User: An isoleucine on a strand of YciK, a putative bacterial oxidoreductase, meets a nanobody through both its backbone and its side chain. What surrounds it in this starting pair?

Target: MVQIPETFSPSQGLLDDKIILVTGATGGFGKAISLACAGHGASVILLARNLRLTEALYDEIENAGYPKPAIYPMNLEGATEHDYQELAKNIDQEFGRLDGLIHCAAMLGTPTPFEHSDTETWYQVHQVNLHAAYLLTRSVISLLKQSKQASLVFITDDKKTAYWDAYTVSKQGVVAMAQLLAAEFEGSSLHVNWVNPGKTRTALQLSAFPAADNNLLPVPADHAKLFLYLMSDELEENGDSFTP

Starting nanobody: QVQLQESGGGLVQAGGSLRLSCAASGHTSILYAYGWFRQAPGKEREFVGAIRWRNGRTSYADSVKDRFTISRDNAKNTVYLEMNNLKPEDTAVYYCAAAKYLSSDLEDPESYNYWGQGTQVTVSS

The two are predicted to dock like this:
Amino acid sequence: MVQIPETFSPSQGLLDDKIILVTGATGGFGKAISLACAGHGASVILLARNLRLTEALYDEIENAGYPKPAIYPMNLEGATEHDYQELAKNIDQEFGRLDGLIHCAAMLGTPTPFEHSDTETWYQVHQVNLHAAYLLTRSVISLLKQSKQASLVFITDDKKTAYWDAYTVSKQGVVAMAQLLAAEFEGSSLHVNWVNPGKTRTALQLSAFPAADNNLLPVPADHAKLFLYLMSDELEENGDSFTP
Amino acid sequence: QVQLQESGGGLVQAGGSLRLSCAASGHTSILYAYGWFRQAPGKEREFVGAIRWRNGRTSYADSVKDRFTISRDNAKNTVYLEMNNLKPEDTAVYYCAAAKYLSSDLEDPESYNYWGQGTQVTVSS
């Protein structure tokens, strides 16, 4: 587990000219990260399913005077390999490269005793948390390789107590995939890392712990500096687990 | 909240030229790309060409390549279709369309979010 350098101080132009794809862009982490990256010079591709929320985020970025984002509607629950191939083609045609990919999309599913696990929910959670991350990463890996320095970031979670069902299984699968990718690309221009943000005030946290006092938790924006470092040319690490 | 208005259509003899204009108003900053389509009587609407707003890159249907040119005037929020060496088979209602999303297939009319009312181009032999 590593933390970002204490000397890291992001300049306003830290991410100038970078093309960064954010999944789950309208979710808690996705929105905060998209705003932070755009605010430091990045052109952000907003991948999300809810059109109204995505267009509202687009307007927020534009009204702040940040670089113009791109909107990519996609429902990861139903997306096929062909849909990811089309995504890669569209990014290539518009930008010709990809400098960052942050997997913020996540599905909690239904915490439940194992014997009561719903098979359909189990598949859906794996589809969103694991298979989408695999398929999307595979489809754009060649674009990441065309960047002078690219960064691939997964958001992880280590909830290992009872009843987390497919959520924890899928999130551990993401850690394994990130480790394999980091090993494959060691010494290259592509850096692969993951973030365990801890308990953070998100819709997923509220659903998982409705009785807890979630108002004491940091908001996703409180973690923005970590993700700015991970997207920056100052990033040195590959194959590390980051914490706030 | 985007409105598109075509102009410049009319009657022209074969071999002639026309320039169509598409003026965009409203929330135009959200737009990713503009497309030109045409529909002849009794036929399906077909792709003519498109321009990506961010980088100005264009693409064309094979049937009009080297005869038609799409250009833009950013200050006026206007897209142009220059049609040269017109043929009777170019006779159609021409539509300007605009798309918001990077996921848009620019050759597919269903990918476009906004449409103009169309302008008639008639090419006489």

Expert: That is target Ile71, on a strand flanked by helices bearing Glu55, Tyr58, Gln93 and Glu94. The nanobody's CDR3 lies against the strand, with CDR1 toward Tyr58 and CDR2 toward Glu94. Numbering is sequential along each chain, with no antibody scheme. All the complexes here are modeled, so every binding outcome is a prediction rather than a measurement.

User: Take the binder's arginine 54 to lysine in CDR2, with leucine 102 to isoleucine and serine 103 to aspartate in CDR3. What happens?

Expert: The variant ranks far lower than the start. Arg54 originally forms a salt bridge with target Glu94, Leu102 nestles between strand and helix, and Ser103 touches target Tyr72. No reliable pose emerges, so the loss cannot be traced to one substitution.

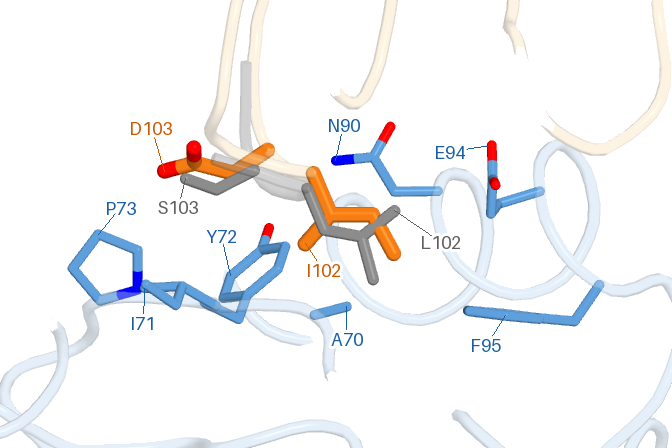
Leucine 102 to isoleucine and serine 103 to aspartate near target Ile71, Tyr72 and Glu94, with old side chains gray, new ones orange and target residues blue. Each close-up shows one of several predicted models, with close polar atoms joined by dashes; the text counts only contacts that most of the models share.

User: What about serine 104 to alanine in CDR3?

Expert: Computed binding goes up, making this the running best. Either side chain only grazes target Asn90. Elsewhere, binder Arg52 gains packing against target Gln93, while binder Tyr32 loses its hydrogen bond to Glu94. These shifts do not clearly explain the gain.

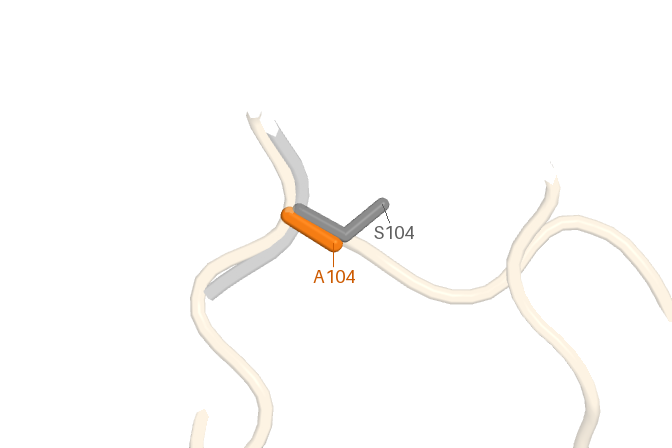
Serine 104 to alanine, with no target residue near enough to draw.

User: With Ala104 kept, how do arginine 52 to leucine in CDR2, tyrosine 101 to leucine in CDR3 and serine 103 to glutamine fare?

Expert: They make a far poorer predicted binder. Leucine cannot supply the hydrogen bonds from Arg52 to target Gln93 or from Tyr101 to target Glu55. That may contribute, but the docking is too uncertain to tell.

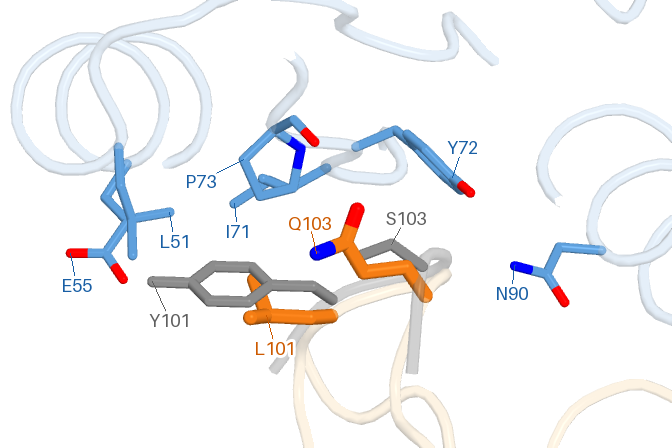
Tyrosine 101 to leucine and serine 103 to glutamine near target Leu51, Glu55 and Tyr72.

User: And tyrosine 32 to histidine in CDR1, arginine 54 to aspartate and serine 103 to tyrosine?

Expert: This combination ranks far lower, with no dependable pose. Tyr32 and Arg54 both lean on target Glu94 in the running best. Aspartate could repel that carboxylate, though its effect is not isolated.

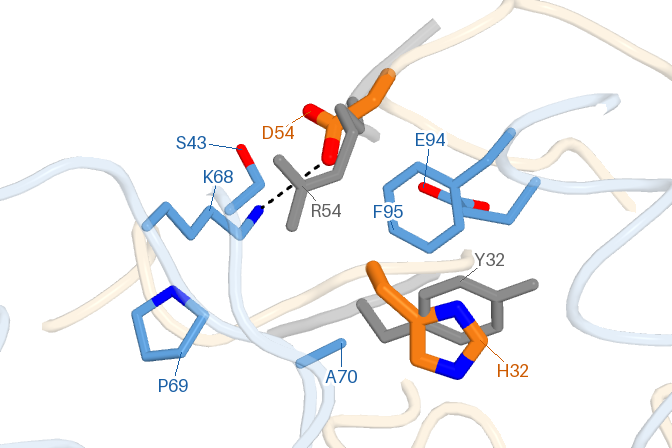
Arginine 54 to aspartate and tyrosine 32 to histidine near target Lys68, Glu94 and Phe95.

User: What does leucine 102 to phenylalanine do alone?

Expert: It is predicted to diminish binding. Leucine packs against target Ile45, Ala70, Tyr72, Asn90 and Glu94, while its backbone hydrogen-bonds to Ile71 and Asn90. Phenylalanine keeps all this and also reaches Ile91 and Phe95, but binder Tyr32 and Arg52 lose packing. The larger ring may disturb the surrounding fit.

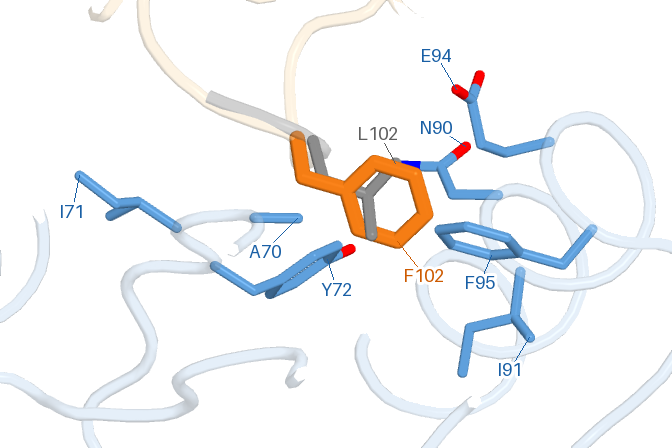
Leucine 102 to phenylalanine among target Tyr72, Ile91 and Phe95.

User: How about tyrosine 101 to phenylalanine?

Expert: Computed binding goes down. The ring still rests on target Leu51, Ile71 and Pro73, but without the hydroxyl, the hydrogen bond to Glu55 disappears. That bond appears to matter.

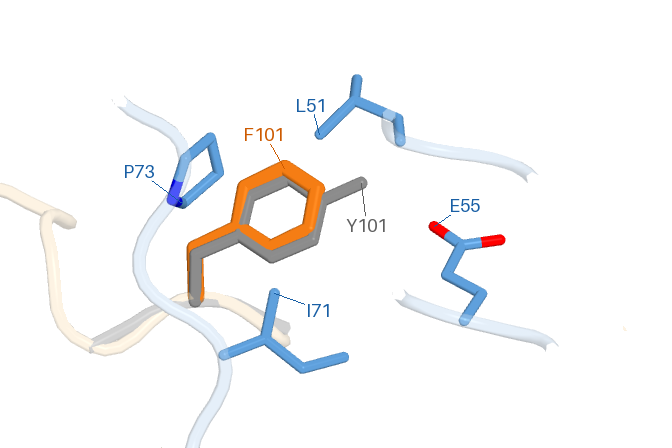
Tyrosine 101 to phenylalanine beside target Leu51, Glu55, Ile71 and Pro73.

User: In CDR1, what comes of isoleucine 30 to valine?

Expert: The variant ranks lower. Isoleucine spans target Glu55, Tyr58 and Ile71, whereas valine, a carbon shorter, reaches only Tyr58. Hydrogen bonds from binder His27 to target Asp59 and from binder Arg54 to the target's Lys68 backbone also go, suggesting a looser seating.

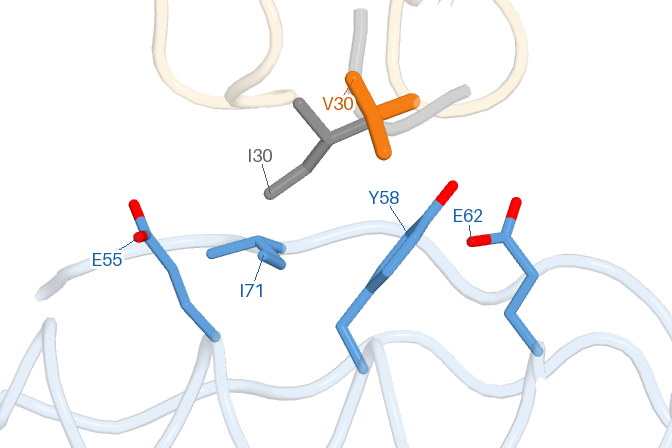
Isoleucine 30 to valine near target Glu55, Tyr58 and Ile71.

User: Suppose we combine serine 29 to asparagine in CDR1, arginine 57 to tyrosine in CDR2 and tyrosine 101 to isoleucine?

Expert: Predicted binding drops sharply. Beforehand, Ser29 hydrogen-bonds to target Tyr58, Glu62 and Lys68, and Arg57 to the Gln93 backbone. The new complex has no trustworthy pose. Losing the Tyr101 hydroxyl is one plausible contributor.

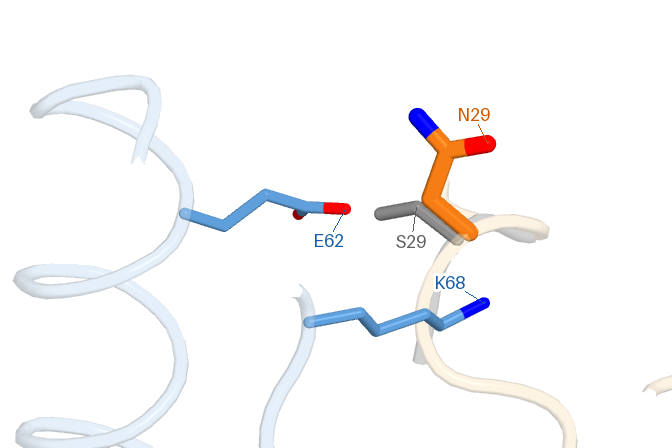
Serine 29 to asparagine near target Glu62 and Lys68.

User: What about isoleucine 30 to leucine, asparagine 55 to lysine in CDR2 and tyrosine 101 to tryptophan?

Expert: The result is a much poorer predicted binder. Binder Asn55 only brushes target Gln93 and Glu94, while Ile30 and Tyr101 both press on Ile71. Reshaping that pair may spoil the fit, but the model settles on no convincing arrangement.

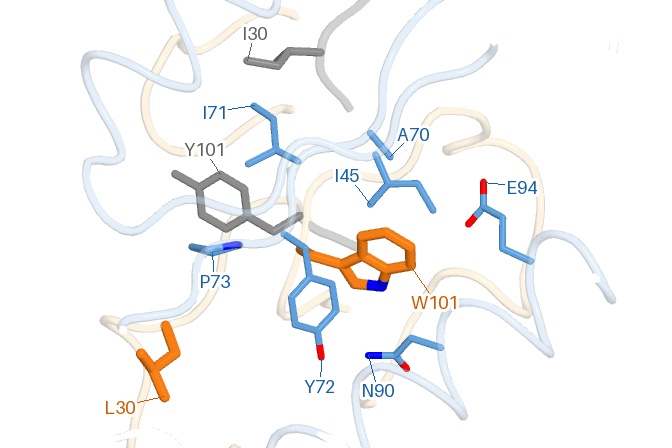
Tyrosine 101 to tryptophan and isoleucine 30 to leucine, shown with target Ile71, Tyr72 and Pro73.

User: And tyrosine 101 to histidine by itself?

Expert: It ranks far lower. Histidine stays on target Ile71 and Pro73 but loses both the Leu51 packing and the Glu55 hydrogen bond. Its smaller, more polar ring seems unable to cover the patch.

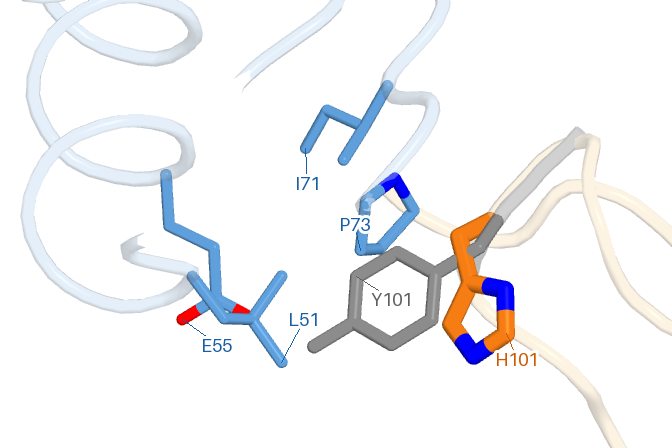
Tyrosine 101 to histidine beside target Leu51, Glu55, Ile71 and Pro73.

User: How do serine 29 to glycine, tyrosine 32 to isoleucine and arginine 52 to lysine fare together?

Expert: They are predicted to boost binding, and all join Ala104 in the running best. Lys52 trades arginine's contacts with target Gln93 for a salt bridge to Glu94. Gly29 keeps the backbone bond to target Tyr58 but loses the Glu62 and Lys68 bonds, and Ile32 leaves Glu94 without finding a steady partner. Some neighboring CDR1 contacts also fade. The contacts do not single out a cause.

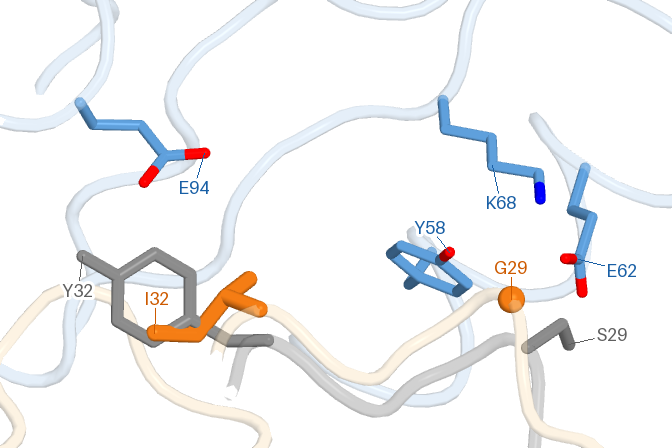
Serine 29 to glycine and tyrosine 32 to isoleucine near target Tyr58, Glu62, Lys68 and Glu94.

User: From there, what does asparagine 55 to aspartate do?

Expert: Computed binding goes down. Binder Asn55 now hydrogen-bonds to the backbone of target Gln93, whereas aspartate holds no lasting contact, and binder Leu102 loses packing on Asn90. Aspartate lacks the amide donor and brings negative charge near Glu94, either of which could explain this.

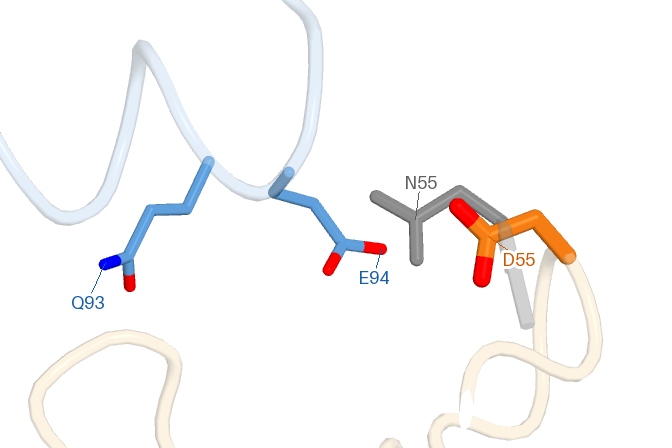
Asparagine 55 to aspartate beside target Gln93 and Glu94.

User: What about isoleucine 30 to glycine?

Expert: This is a poorer predicted binder. The backbone bond to target Tyr58 survives, but the packing on Tyr58 and Ile71 leaves with the side chain. New packing of binder Tyr101 against target Glu55 apparently fails to compensate.

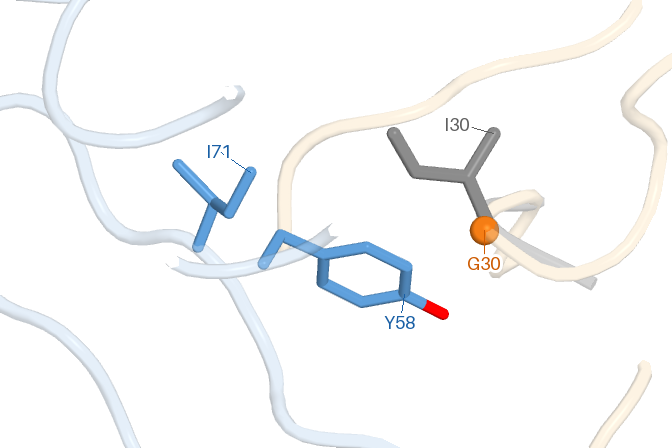
Isoleucine 30 to glycine near target Tyr58 and Ile71.

User: And lysine 52 to arginine?

Expert: It ranks higher and becomes the running best. Arginine keeps the salt bridge to target Glu94 while also packing against Gln93 and hydrogen-bonding to it, probably helped by its broad guanidinium group. Since this restores the original residue, the earlier gain likely comes from Gly29, Ile32 or both.

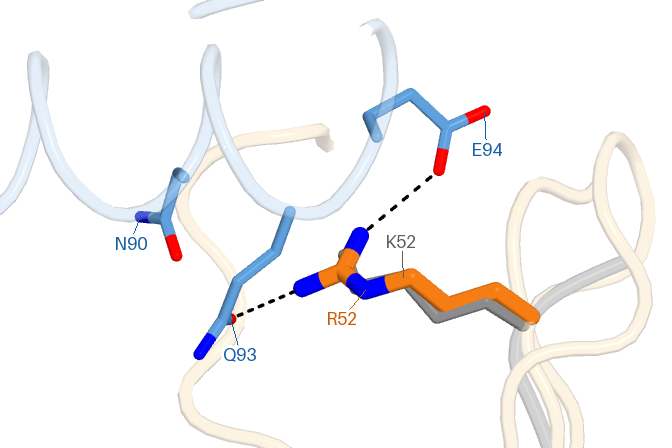
Lysine 52 to arginine near target Asn90, Gln93 and Glu94.

User: How does tyrosine 101 to glutamate compare?

Expert: The substitution is predicted to diminish binding. Glutamate touches target Leu51 and Pro73 but loses Ile71 and the bond to Glu55. A carboxylate seems ill suited to a nonpolar patch bordered by another acid, though the contacts do not explain why histidine's drop is steeper.

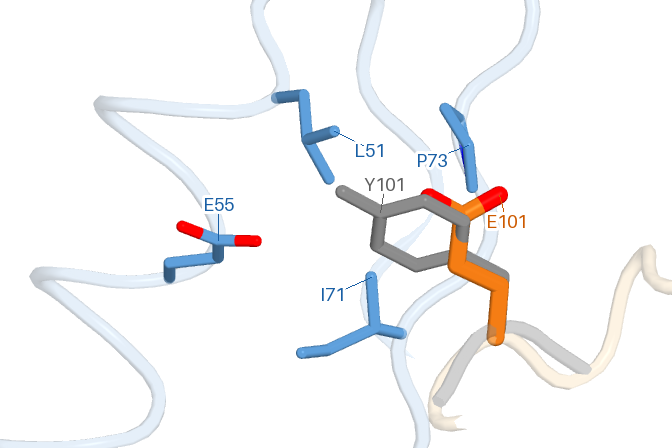
Tyrosine 101 to glutamate beside target Leu51, Glu55, Ile71 and Pro73.

User: What happens with leucine 102 to alanine?

Expert: Computed binding goes down steeply. Only the backbone pairing with target Ile71 remains, as the pocket packing and the Asn90 bond vanish. Together with the phenylalanine result, this suggests a pocket that needs filling and suits leucine's size.

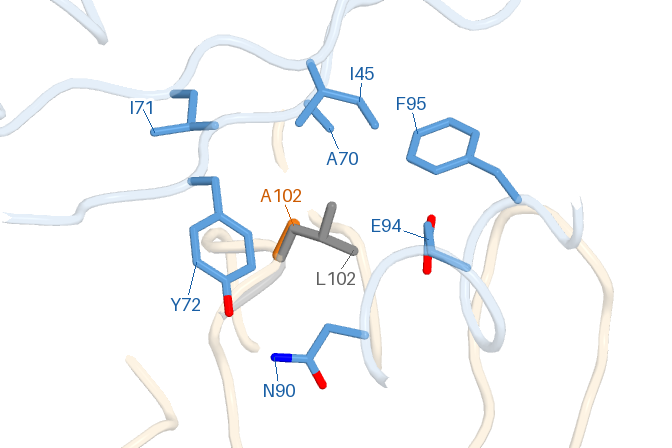
Leucine 102 to alanine among target Ile45, Ala70, Tyr72 and Asn90.

User: And isoleucine 30 to threonine?

Expert: It ranks lower. Threonine still packs on target Tyr58, but loses the backbone bond to it and the contacts with Glu55 and Ile71. Like valine, it appears too short.

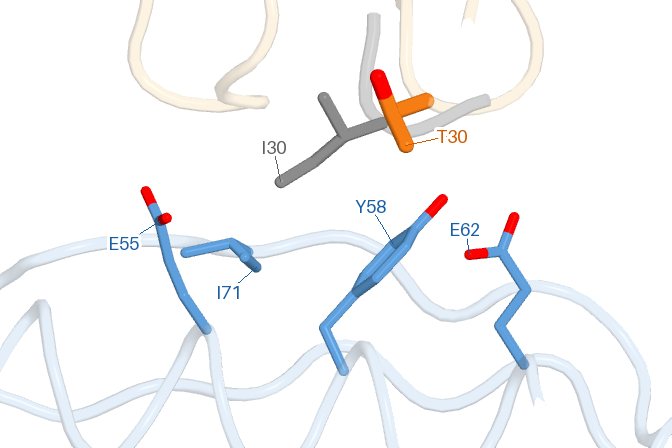
Isoleucine 30 to threonine near target Glu55, Tyr58 and Ile71.

User: Which design is best overall?

Expert: The one carrying serine 29 to glycine, tyrosine 32 to isoleucine and serine 104 to alanine. It ranks far higher than the start, and its interface is modeled with confidence.

Final nanobody: QVQLQESGGGLVQAGGSLRLSCAASGHTGILIAYGWFRQAPGKEREFVGAIRWRNGRTSYADSVKDRFTISRDNAKNTVYLEMNNLKPEDTAVYYCAAAKYLSADLEDPESYNYWGQGTQVTVSS

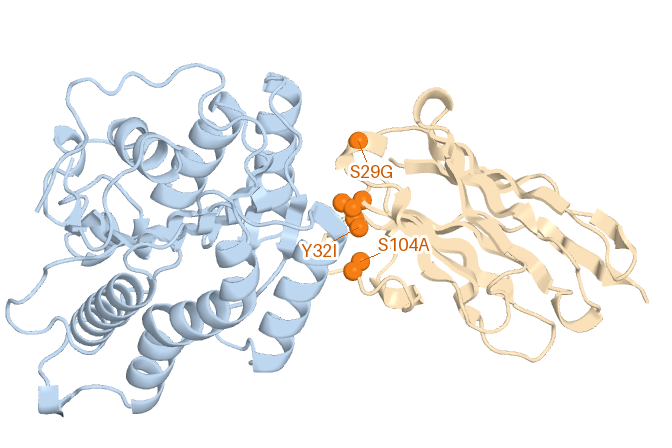
The final complex, with the target pale blue, the binder pale orange and side chains differing from the start as orange spheres.

User: So what does this target want from a binder?

Expert: The predictions favor a closely fitted nonpolar center around target Ile71. Binder Leu102 pairs with that residue's backbone and fills the adjacent pocket. Binder Tyr101 covers target Leu51, Ile71 and Pro73 while offering a hydroxyl to Glu55, and binder Ile30 reaches from target Tyr58 to Ile71.

At the rim, the models favor positive charges and hydrogen-bond donors: arginine over lysine at binder position 52, facing target Gln93 and Glu94, and asparagine over aspartate at 55. Binder Lys100 pairs with target Glu55, though it is untested. Alanine is preferred to serine at 104, while Gly29 and Ile32 are supported only as a pair.

The predictions argue against shortening Ile30, shrinking or enlarging Leu102, removing the hydroxyl or ring of Tyr101, and placing acids beside target Glu55 or Glu94.